# Fitting a minibinder to a bacterial nucleotidyl transferase domain

Our target was a bacterial protein containing a polymerase nucleotidyl transferase domain, and the sequence used may be just one domain of it. The site in question lay along one helix and the neighbouring strand and loops.

Target sequence: MPETKIIEVVKELNKIVKESYEGFIGSYLYGSQVKGTAHKESDIDIVLLFNSELTHRQERDLAGIIGNVEYKYDVFIDYHPYTMQQLKRNPFYYESVVEEGKYFDREAA

The starting minibinder, 89 residues long: MTPEEKAERLKELIKENGLEIPPINIGSGVGLFEQLENDEDKEKLAKILSEVLGVKVIVPKTEEDKDKVFEIAKKYFKVFFLLQRKLKQ

Predicted starting complex, target first:
């Protein structure tokens, strides 16, 4: 089960991304934070789910948003903006993210 | 140099050159340049980044340039993350 601080990070990120991106659907927290193997310096692994692929400009803007959240919480966020179609292309990754991960819908802020 | 040593060197050179870069929107790489008000400071930053990272970094003017700077920021993401943390001081 993820720590309270990590849940706060994901919810704040959802809030900011929702305000900036109409196509944002929600996010999946996965990896060590959900498997119970996280330690103090562990990355936060997150997929940001969108209804269509981001443009290059949108990706650059997103990187800035991620950095601001990393700064605020003193954490490292290993993020990937994907569509559901992109996730389904790799069944092992789909399992790790969607089936084993924790989902925070667009309104989970 | 390790990512930590590179980030520390970048902080030192930024200070030595009188650049004032708030630790905001650093993650794209392009945000570093956009926070500087004049072309002279932007050129200083490009030289500093080029020296420390060991790759050519230009002042981004076109969307293509911005994409090139972003690709560098992604490649050296740990350095930029650590730099942001150091600039918080």
């Amino acid at each position: 089960m993820p720590e309270t601080k990590i849940i706060e990070v994901v919810k704040e990120l959802n809030k900011i991304v929702k305000e900036s991106y109409e196509g944002f659907i929600g996010s999946y927290l996965y990896g060590s934070q959900v498997k119970g193997t996280a330690h103090k310096e562990s990355d936060i692994d997150i997929v940001l789910l969108f209804n269509s692929e981001l443009t290059h400009r949108q990706e650059r803007d997103l990187a800035g948003i991620i950095g601001n959240v990393e700064y605020k919480y003193d954490v490292f966020i290993d993020y990937h903006p994907y569509t559901m179609q992109q996730l389904k292309r790799n069944p092992f990754y789909y399992e790790s993210v969607v089936e084993e991960g924790k989902y925070f819908d667009r309104e989970a802020a | 140099m390790t990512p930590e040593e590179k980030a520390e060197r970048l902080k030192e050179l930024i200070k030595e050159n009188g650049l004032e870069i708030p630790p905001i929107n650093i993650g794209s790489g392009v945000g570093l340049f956009e926070q500087l008000e004049n072309d002279e400071d932007k050129e200083k930053l490009a030289k500093i980044l080029s020296e420390v990272l060991g790759v050519k970094v230009i002042v981004p003017k076109t969307e293509e340039d911005k994409d090139k700077v972003f690709e560098i920021a992604k490649k050296y993401f740990k350095v930029f993350f650590l730099l942001q943390r150091k600039l918080k001081q």

Every structure and every effect on binding came from computer modelling, and none was measured. The starting design had no reliably predicted position on the target. Each variant was built on the running best and compared with it.

## The binder's fourth helix and an earlier loop

We begin with two swaps made together, N25H in a binder loop and Q84E in its fourth helix, which were predicted to be harmful. The model could not place the binder with confidence before or after, so no contact explained the result, and neither swap could be singled out.

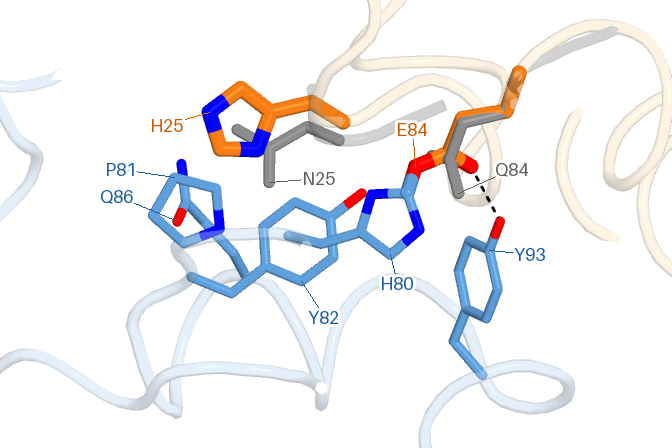
N25H and Q84E near target His80, Tyr82 and Tyr93, with the old binder laid onto the new pose, old side chains gray, new ones orange and target residues blue. Here and below, any dashes link polar atoms that lie close in one sampled model; the text follows the consensus of the predictions, so the two can differ.

F70N, also in the fourth helix, was predicted to be harmful as well. It traded a large aromatic ring for a small polar amide, but without a dependable pose we could not say what the ring had been touching.

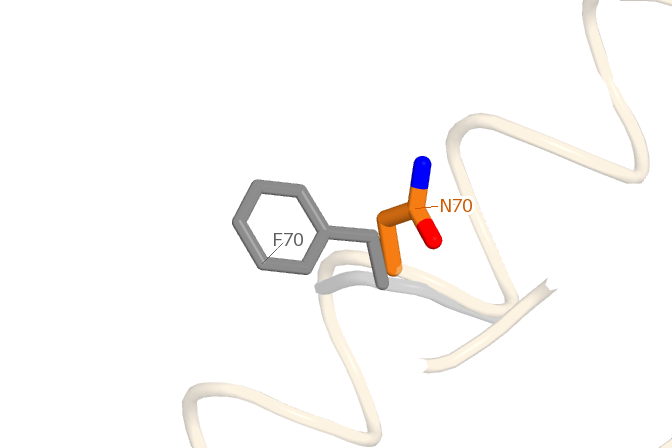
F70N, with the old binder laid onto the new pose and no target residue close enough to draw.

For D67H, one turn earlier, the prediction was harmful. A neutral or weakly positive ring replaced a short acid, and the binder's placement remained uncertain.

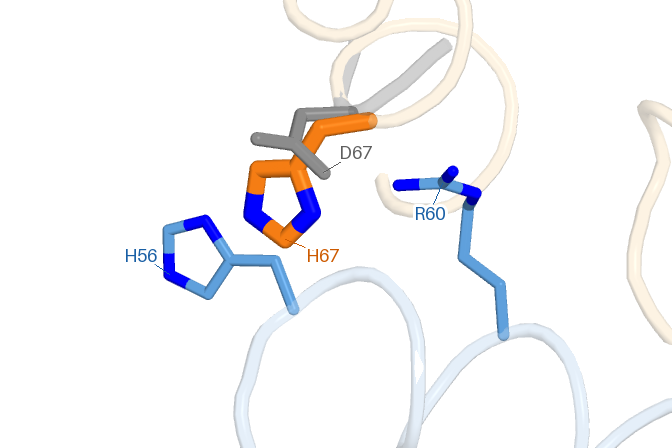
D67H with target His56 and Arg60.

Next came E63Q with K66R, a pair predicted to be harmful. One swap removed a negative charge and the other reshaped a positive one. Again there was no trustworthy interface to read, and the starting design remained the running best.

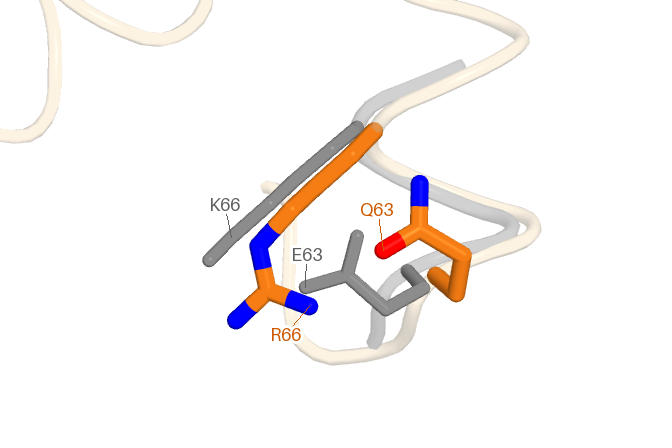
E63Q and K66R, with the old binder laid onto the new pose and no target residue within drawing range.

Q84K was predicted to be helpful, and it became the running best. With it, the binder took up a confident pose. The new Lys84 lay against target Glu70 and Phe76 and formed a salt bridge with Glu70. Lysine offers a hydrocarbon stem for packing and a positive tip for pairing with an acid, which plausibly helped to settle the helix here.

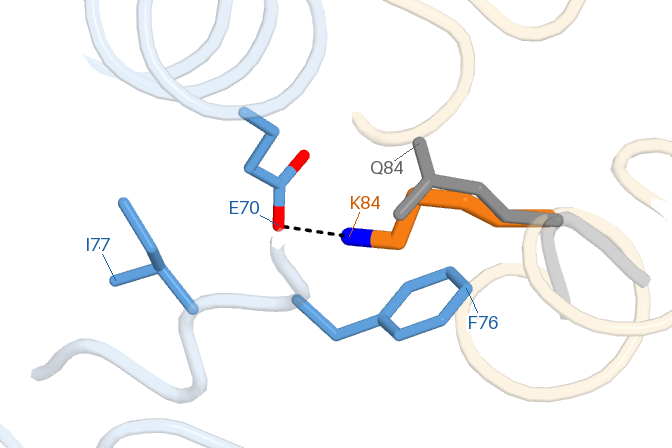
Q84K with target Glu70, Phe76 and Ile77, the old binder laid onto the new pose.

## Around target Tyr71 and Arg60

P3K, in the binder's first helix, was predicted to be harmless, with no real gain or loss. Neither proline nor lysine kept a steady contact with the target, and the swap was not carried forward.

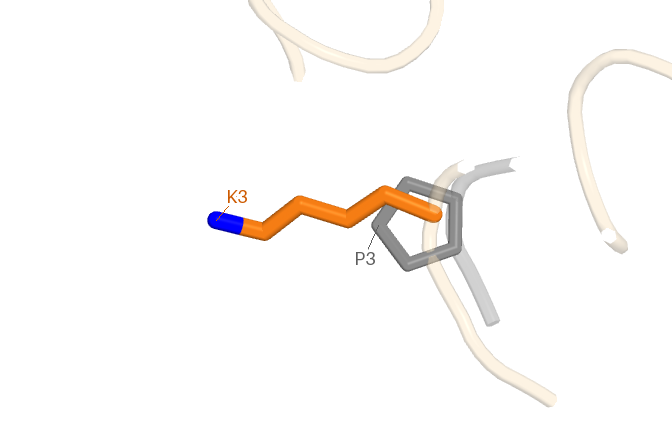
P3K, with no target residue close enough to draw.

The prediction for K84L was neutral too. Leucine gave up the salt bridge and the packing on target Glu70 and Phe76, and only grazed target Tyr71. Elsewhere, binder Pro23 took over from Ile24 against Tyr71, and binder Asn25 gained hydrogen bonds to target Asn68. Binder Glu63 lost a backbone hydrogen bond to target Arg60, and binder Asp67 lost its salt bridge to target Arg57. These changes may have cancelled out, so a charge at position 84 did not appear essential. Lys84 stayed in the running best.

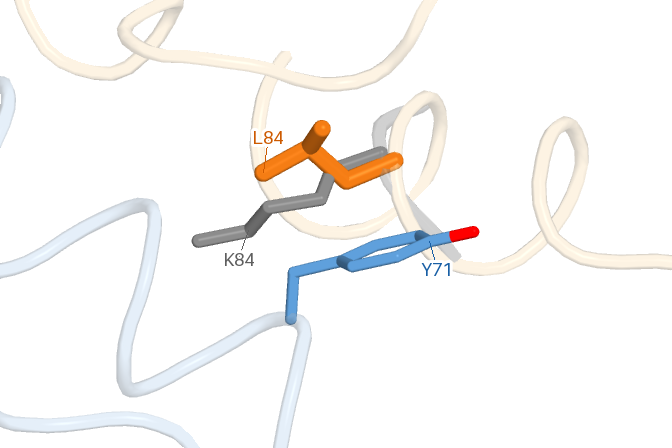
K84L beside target Tyr71, with the old binder laid onto the new pose.

D67E was predicted to be harmful. Binder Asp67 had formed salt bridges with target Arg57 and Arg60, whereas with glutamate the pose became unreliable. The charge was unchanged and the side chain just one carbon longer, which suggested that reach mattered here.

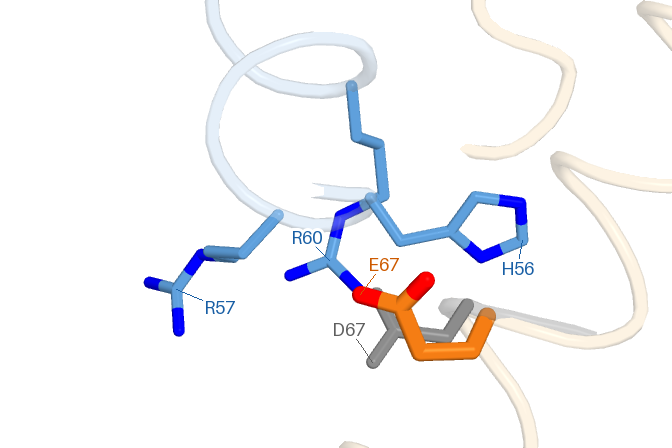
D67E with target His56, Arg57 and Arg60.

Back in the binder loop, I24W came out as harmless in the prediction. Isoleucine and tryptophan both rested on target Tyr71, and the larger ring found no additional partner. The position seemed to accept bulk without rewarding it, and Ile24 was kept.

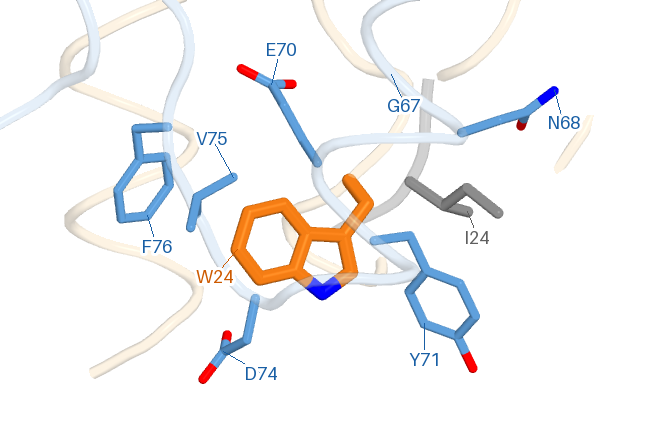
I24W with target Asn68, Tyr71, Phe76 and their neighbours.

K66V was predicted to be harmful. Binder Lys66 had packed against target Arg60, despite their matching charges, and with valine the model lost confidence in the pose. A short, branched side chain may have been unable to replace lysine's long stem, and valine is also less at home in a helix.

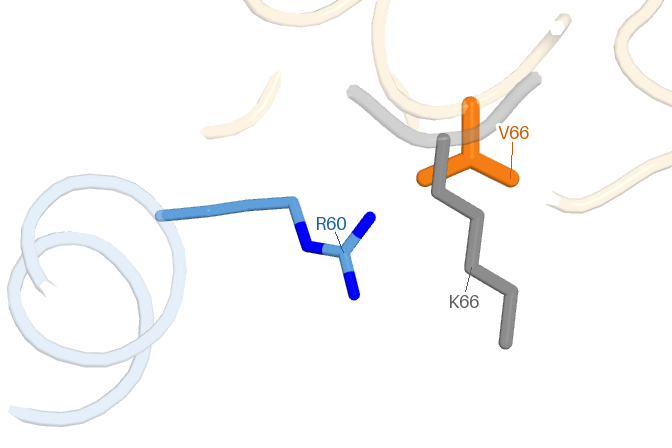
K66V beside target Arg60.

E63Y was predicted to be very harmful. Binder Glu63 had made salt bridges with target Arg57 and Arg60, along with a backbone hydrogen bond to Arg60. Tyrosine put an uncharged, bulky ring in its place, and no dependable pose survived. The arginine pair probably favored an acid here, which would also fit the earlier result for E63Q with K66R.

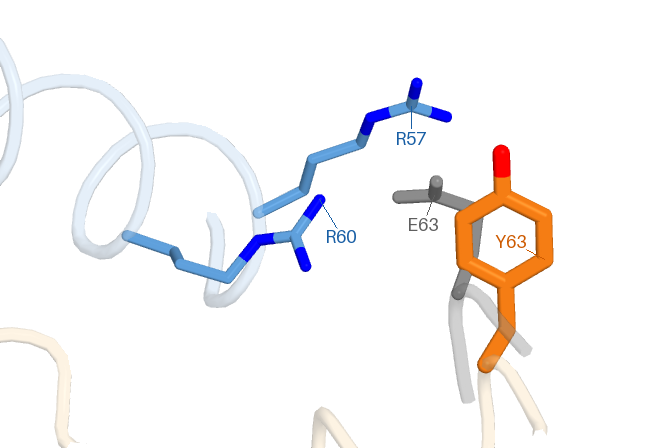
E63Y with target Arg57 and Arg60.

## Target Glu70, the strand and the flanking contacts

F77K was predicted to be helpful and became the new running best. Binder Phe77 had only brushed target Asp78. Lys77 formed a salt bridge with target Glu70, packed against target Phe76 and Tyr79, and gave a hydrogen bond to the backbone of target Ile77. The lysine seemed to suit this mixed surface, with aromatic rings for its stem and oxygens for its tip.

The pose shifted as well. Binder Pro23 met target Tyr71, and binder Asn25 gained hydrogen bonds to target Asn68. At the other end, binder Glu63 lost its backbone hydrogen bond to target Arg60, Asp67 its salt bridge to target Arg57, and Glu71 its hydrogen bond to target His56.

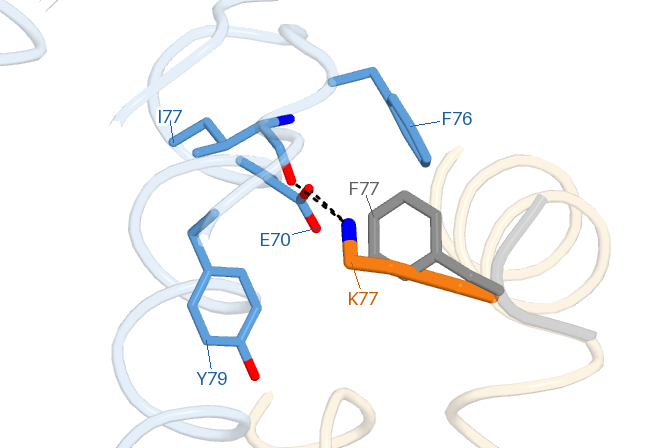
F77K with target Glu70, Phe76, Ile77 and Tyr79, the old binder laid onto the new pose.

The next variant combined D67N with K84Q and was predicted to be helpful, so both swaps were carried forward. Binder Asp67 had packed on and hydrogen bonded to target His56 and had a salt bridge with target Arg60. Asn67 kept the His56 packing and made a hydrogen bond to Arg60 instead. At position 84, the original glutamine returned, keeping the packing that lysine now had on target Tyr71 and exchanging the Glu70 salt bridge for a hydrogen bond to the backbone of target Gly67.

Meanwhile, binder Lys74 gained a salt bridge to target Glu59, and binder Asn25 lost its side-chain hydrogen bond to target Asn68. With Lys77 already paired with Glu70, a second lysine there may have been dispensable, though neither swap could be credited alone.

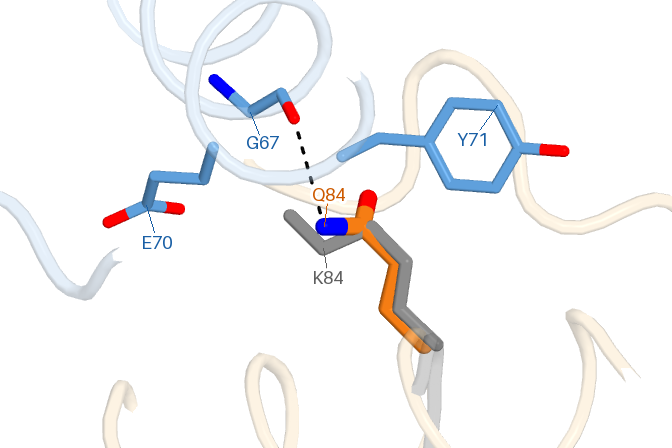
K84Q with target Gly67, Glu70 and Tyr71.

One turn further along the helix, the prediction for K88I was harmful. Binder Lys88 had both packed on target Tyr71 and hydrogen bonded to its backbone. Isoleucine kept the packing but had no polar tip, so the missing hydrogen bond was the likely cost.

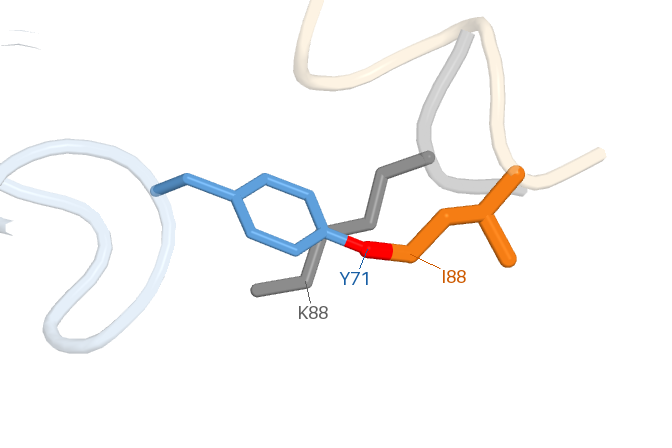
K88I beside target Tyr71.

P23T was predicted to be harmless. Threonine sat against target Tyr71 as proline had, while binder Gln84 lost its hydrogen bond to the backbone of target Gly67. This loop contact evidently did not require proline's ring, but the running best stayed as it was.

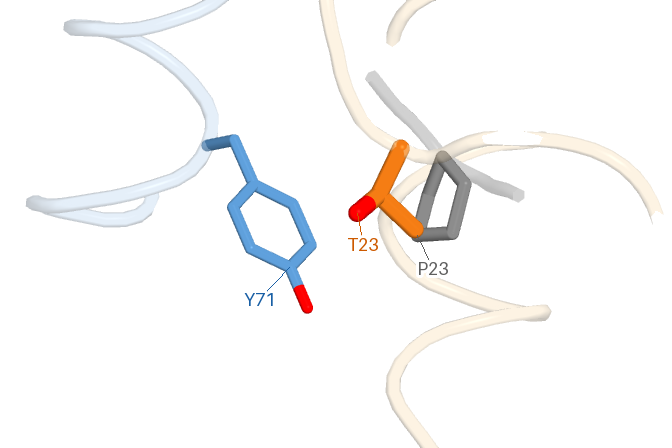
P23T beside target Tyr71.

## Opposite the target helix, and the binder's N-terminus

N67L was predicted to be harmful. Leucine still packed on target His56 but could not make the hydrogen bond to target Arg60. Taken with the histidine and glutamate variants, this suggested that position 67 favored a short polar side chain, such as aspartate or asparagine.

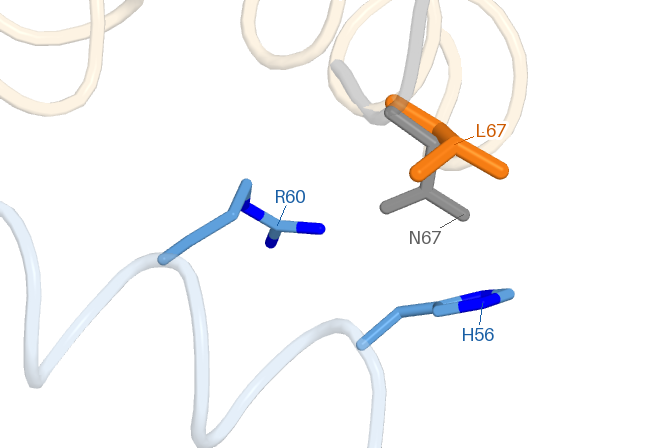
N67L with target His56 and Arg60.

Made together, F70D and K78L were predicted to be harmful. Binder Phe70 had spread across target Glu59, Arg60 and Ala63. Aspartate touched only Arg60, though it added a salt bridge there, and Leu78 packed on target Phe76 just as lysine had. Elsewhere, binder Ile24 gained contact with target Tyr71, and Val30 replaced Ser28 against Arg60. The lost aromatic surface was a plausible cause, in keeping with F70N, but this variant did not isolate it.

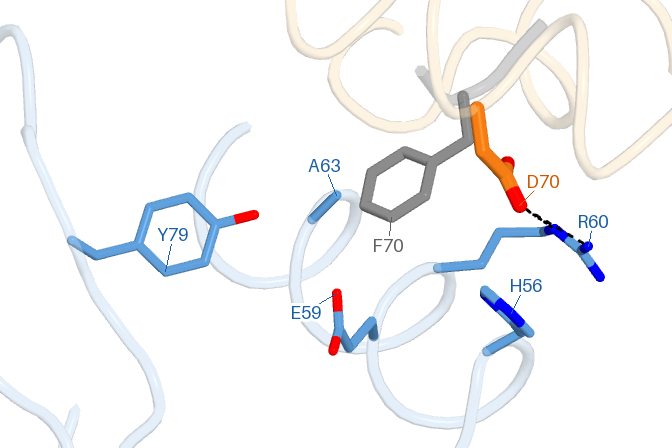
F70D with target His56, Glu59, Arg60, Ala63 and Tyr79.

F70L with F81Y was predicted to be very harmful. Binder Leu70 kept target Glu59 and Arg60 but no longer reached Ala63. Binder Tyr81 lay on target Glu70, Val75 and Phe76, as phenylalanine had. Binder Lys78 gained a salt bridge to target Asp43, while binder Glu71 came close to the like charge of target Glu59. Thinner packing, that repulsion or a poorly accommodated hydroxyl could each have contributed, but the contacts did not fully explain so large a drop.

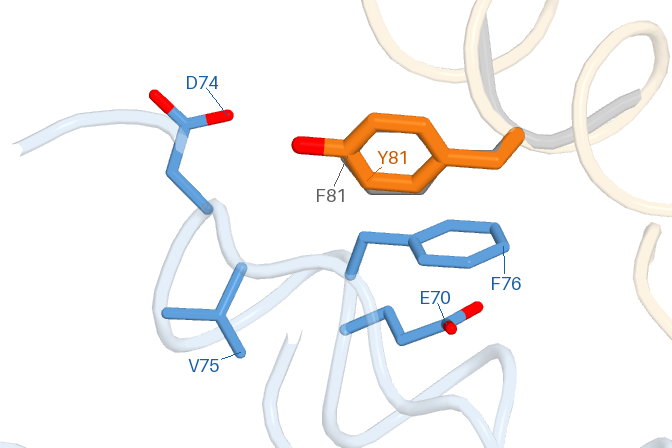
F81Y with target Glu70, Asp74, Val75 and Phe76.

P3K then came up again on the current running best, and this time it was predicted to be helpful and was kept. Position 3 still made no steady contact with the target, although binder Asn25 regained its side-chain hydrogen bond to target Asn68. Any effect was presumably indirect. The contacts did not show how it arose, and the same swap had earlier been neutral.

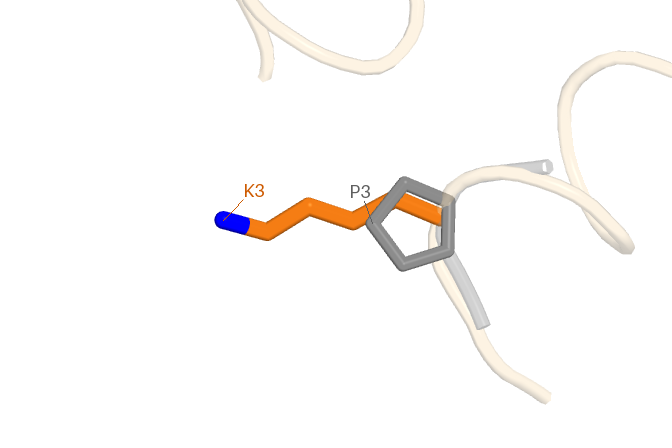
P3K, with no target residue near enough to be drawn.

## The whole interface

That variant was the best overall. It differed from the start by P3K, D67N and F77K, had a confidently modelled interface, and was predicted to be a large improvement.

Final sequence: MTKEEKAERLKELIKENGLEIPPINIGSGVGLFEQLENDEDKEKLAKILSEVLGVKVIVPKTEEDKNKVFEIAKKYKKVFFLLQRKLKQ

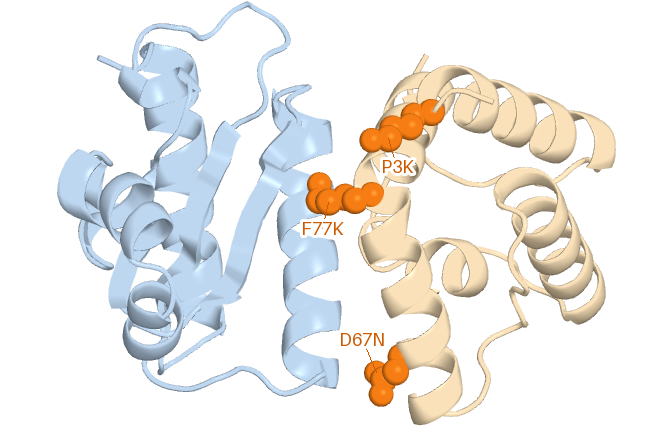
The whole final complex, with the target pale blue, the binder pale orange and the side chains that differ from the start as orange spheres.

So what did this target want? The predictions favored a long binder helix whose chemistry changed along its length. Facing target His56, Arg57 and Arg60, they favored an acid at binder position 63, a long side chain at 66 and a short polar one at 67. Phenylalanine at 70 covered target Glu59, Arg60 and Ala63, and every variant that replaced it fared worse.

Further along, they favored lysine at binder position 77, reaching target Glu70 and the strand backbone while lying against Phe76 and Tyr79. Binder Lys78 and Phe81 added packing on Phe76, and binder Arg85, which was never varied, paired with target Glu41 and Asp74. At target Tyr71, lysine at binder position 88 supplied both packing and a backbone hydrogen bond. Binder positions 23, 24 and 84 were more tolerant there, and the neighbouring binder Asn25 hydrogen bonded to target Asn68.

The changes to avoid, by these predictions, were a bulky ring at 63, a short branched side chain at 66, a longer or purely hydrophobic one at 67, a smaller one at 70, and the loss of the polar tip at 88.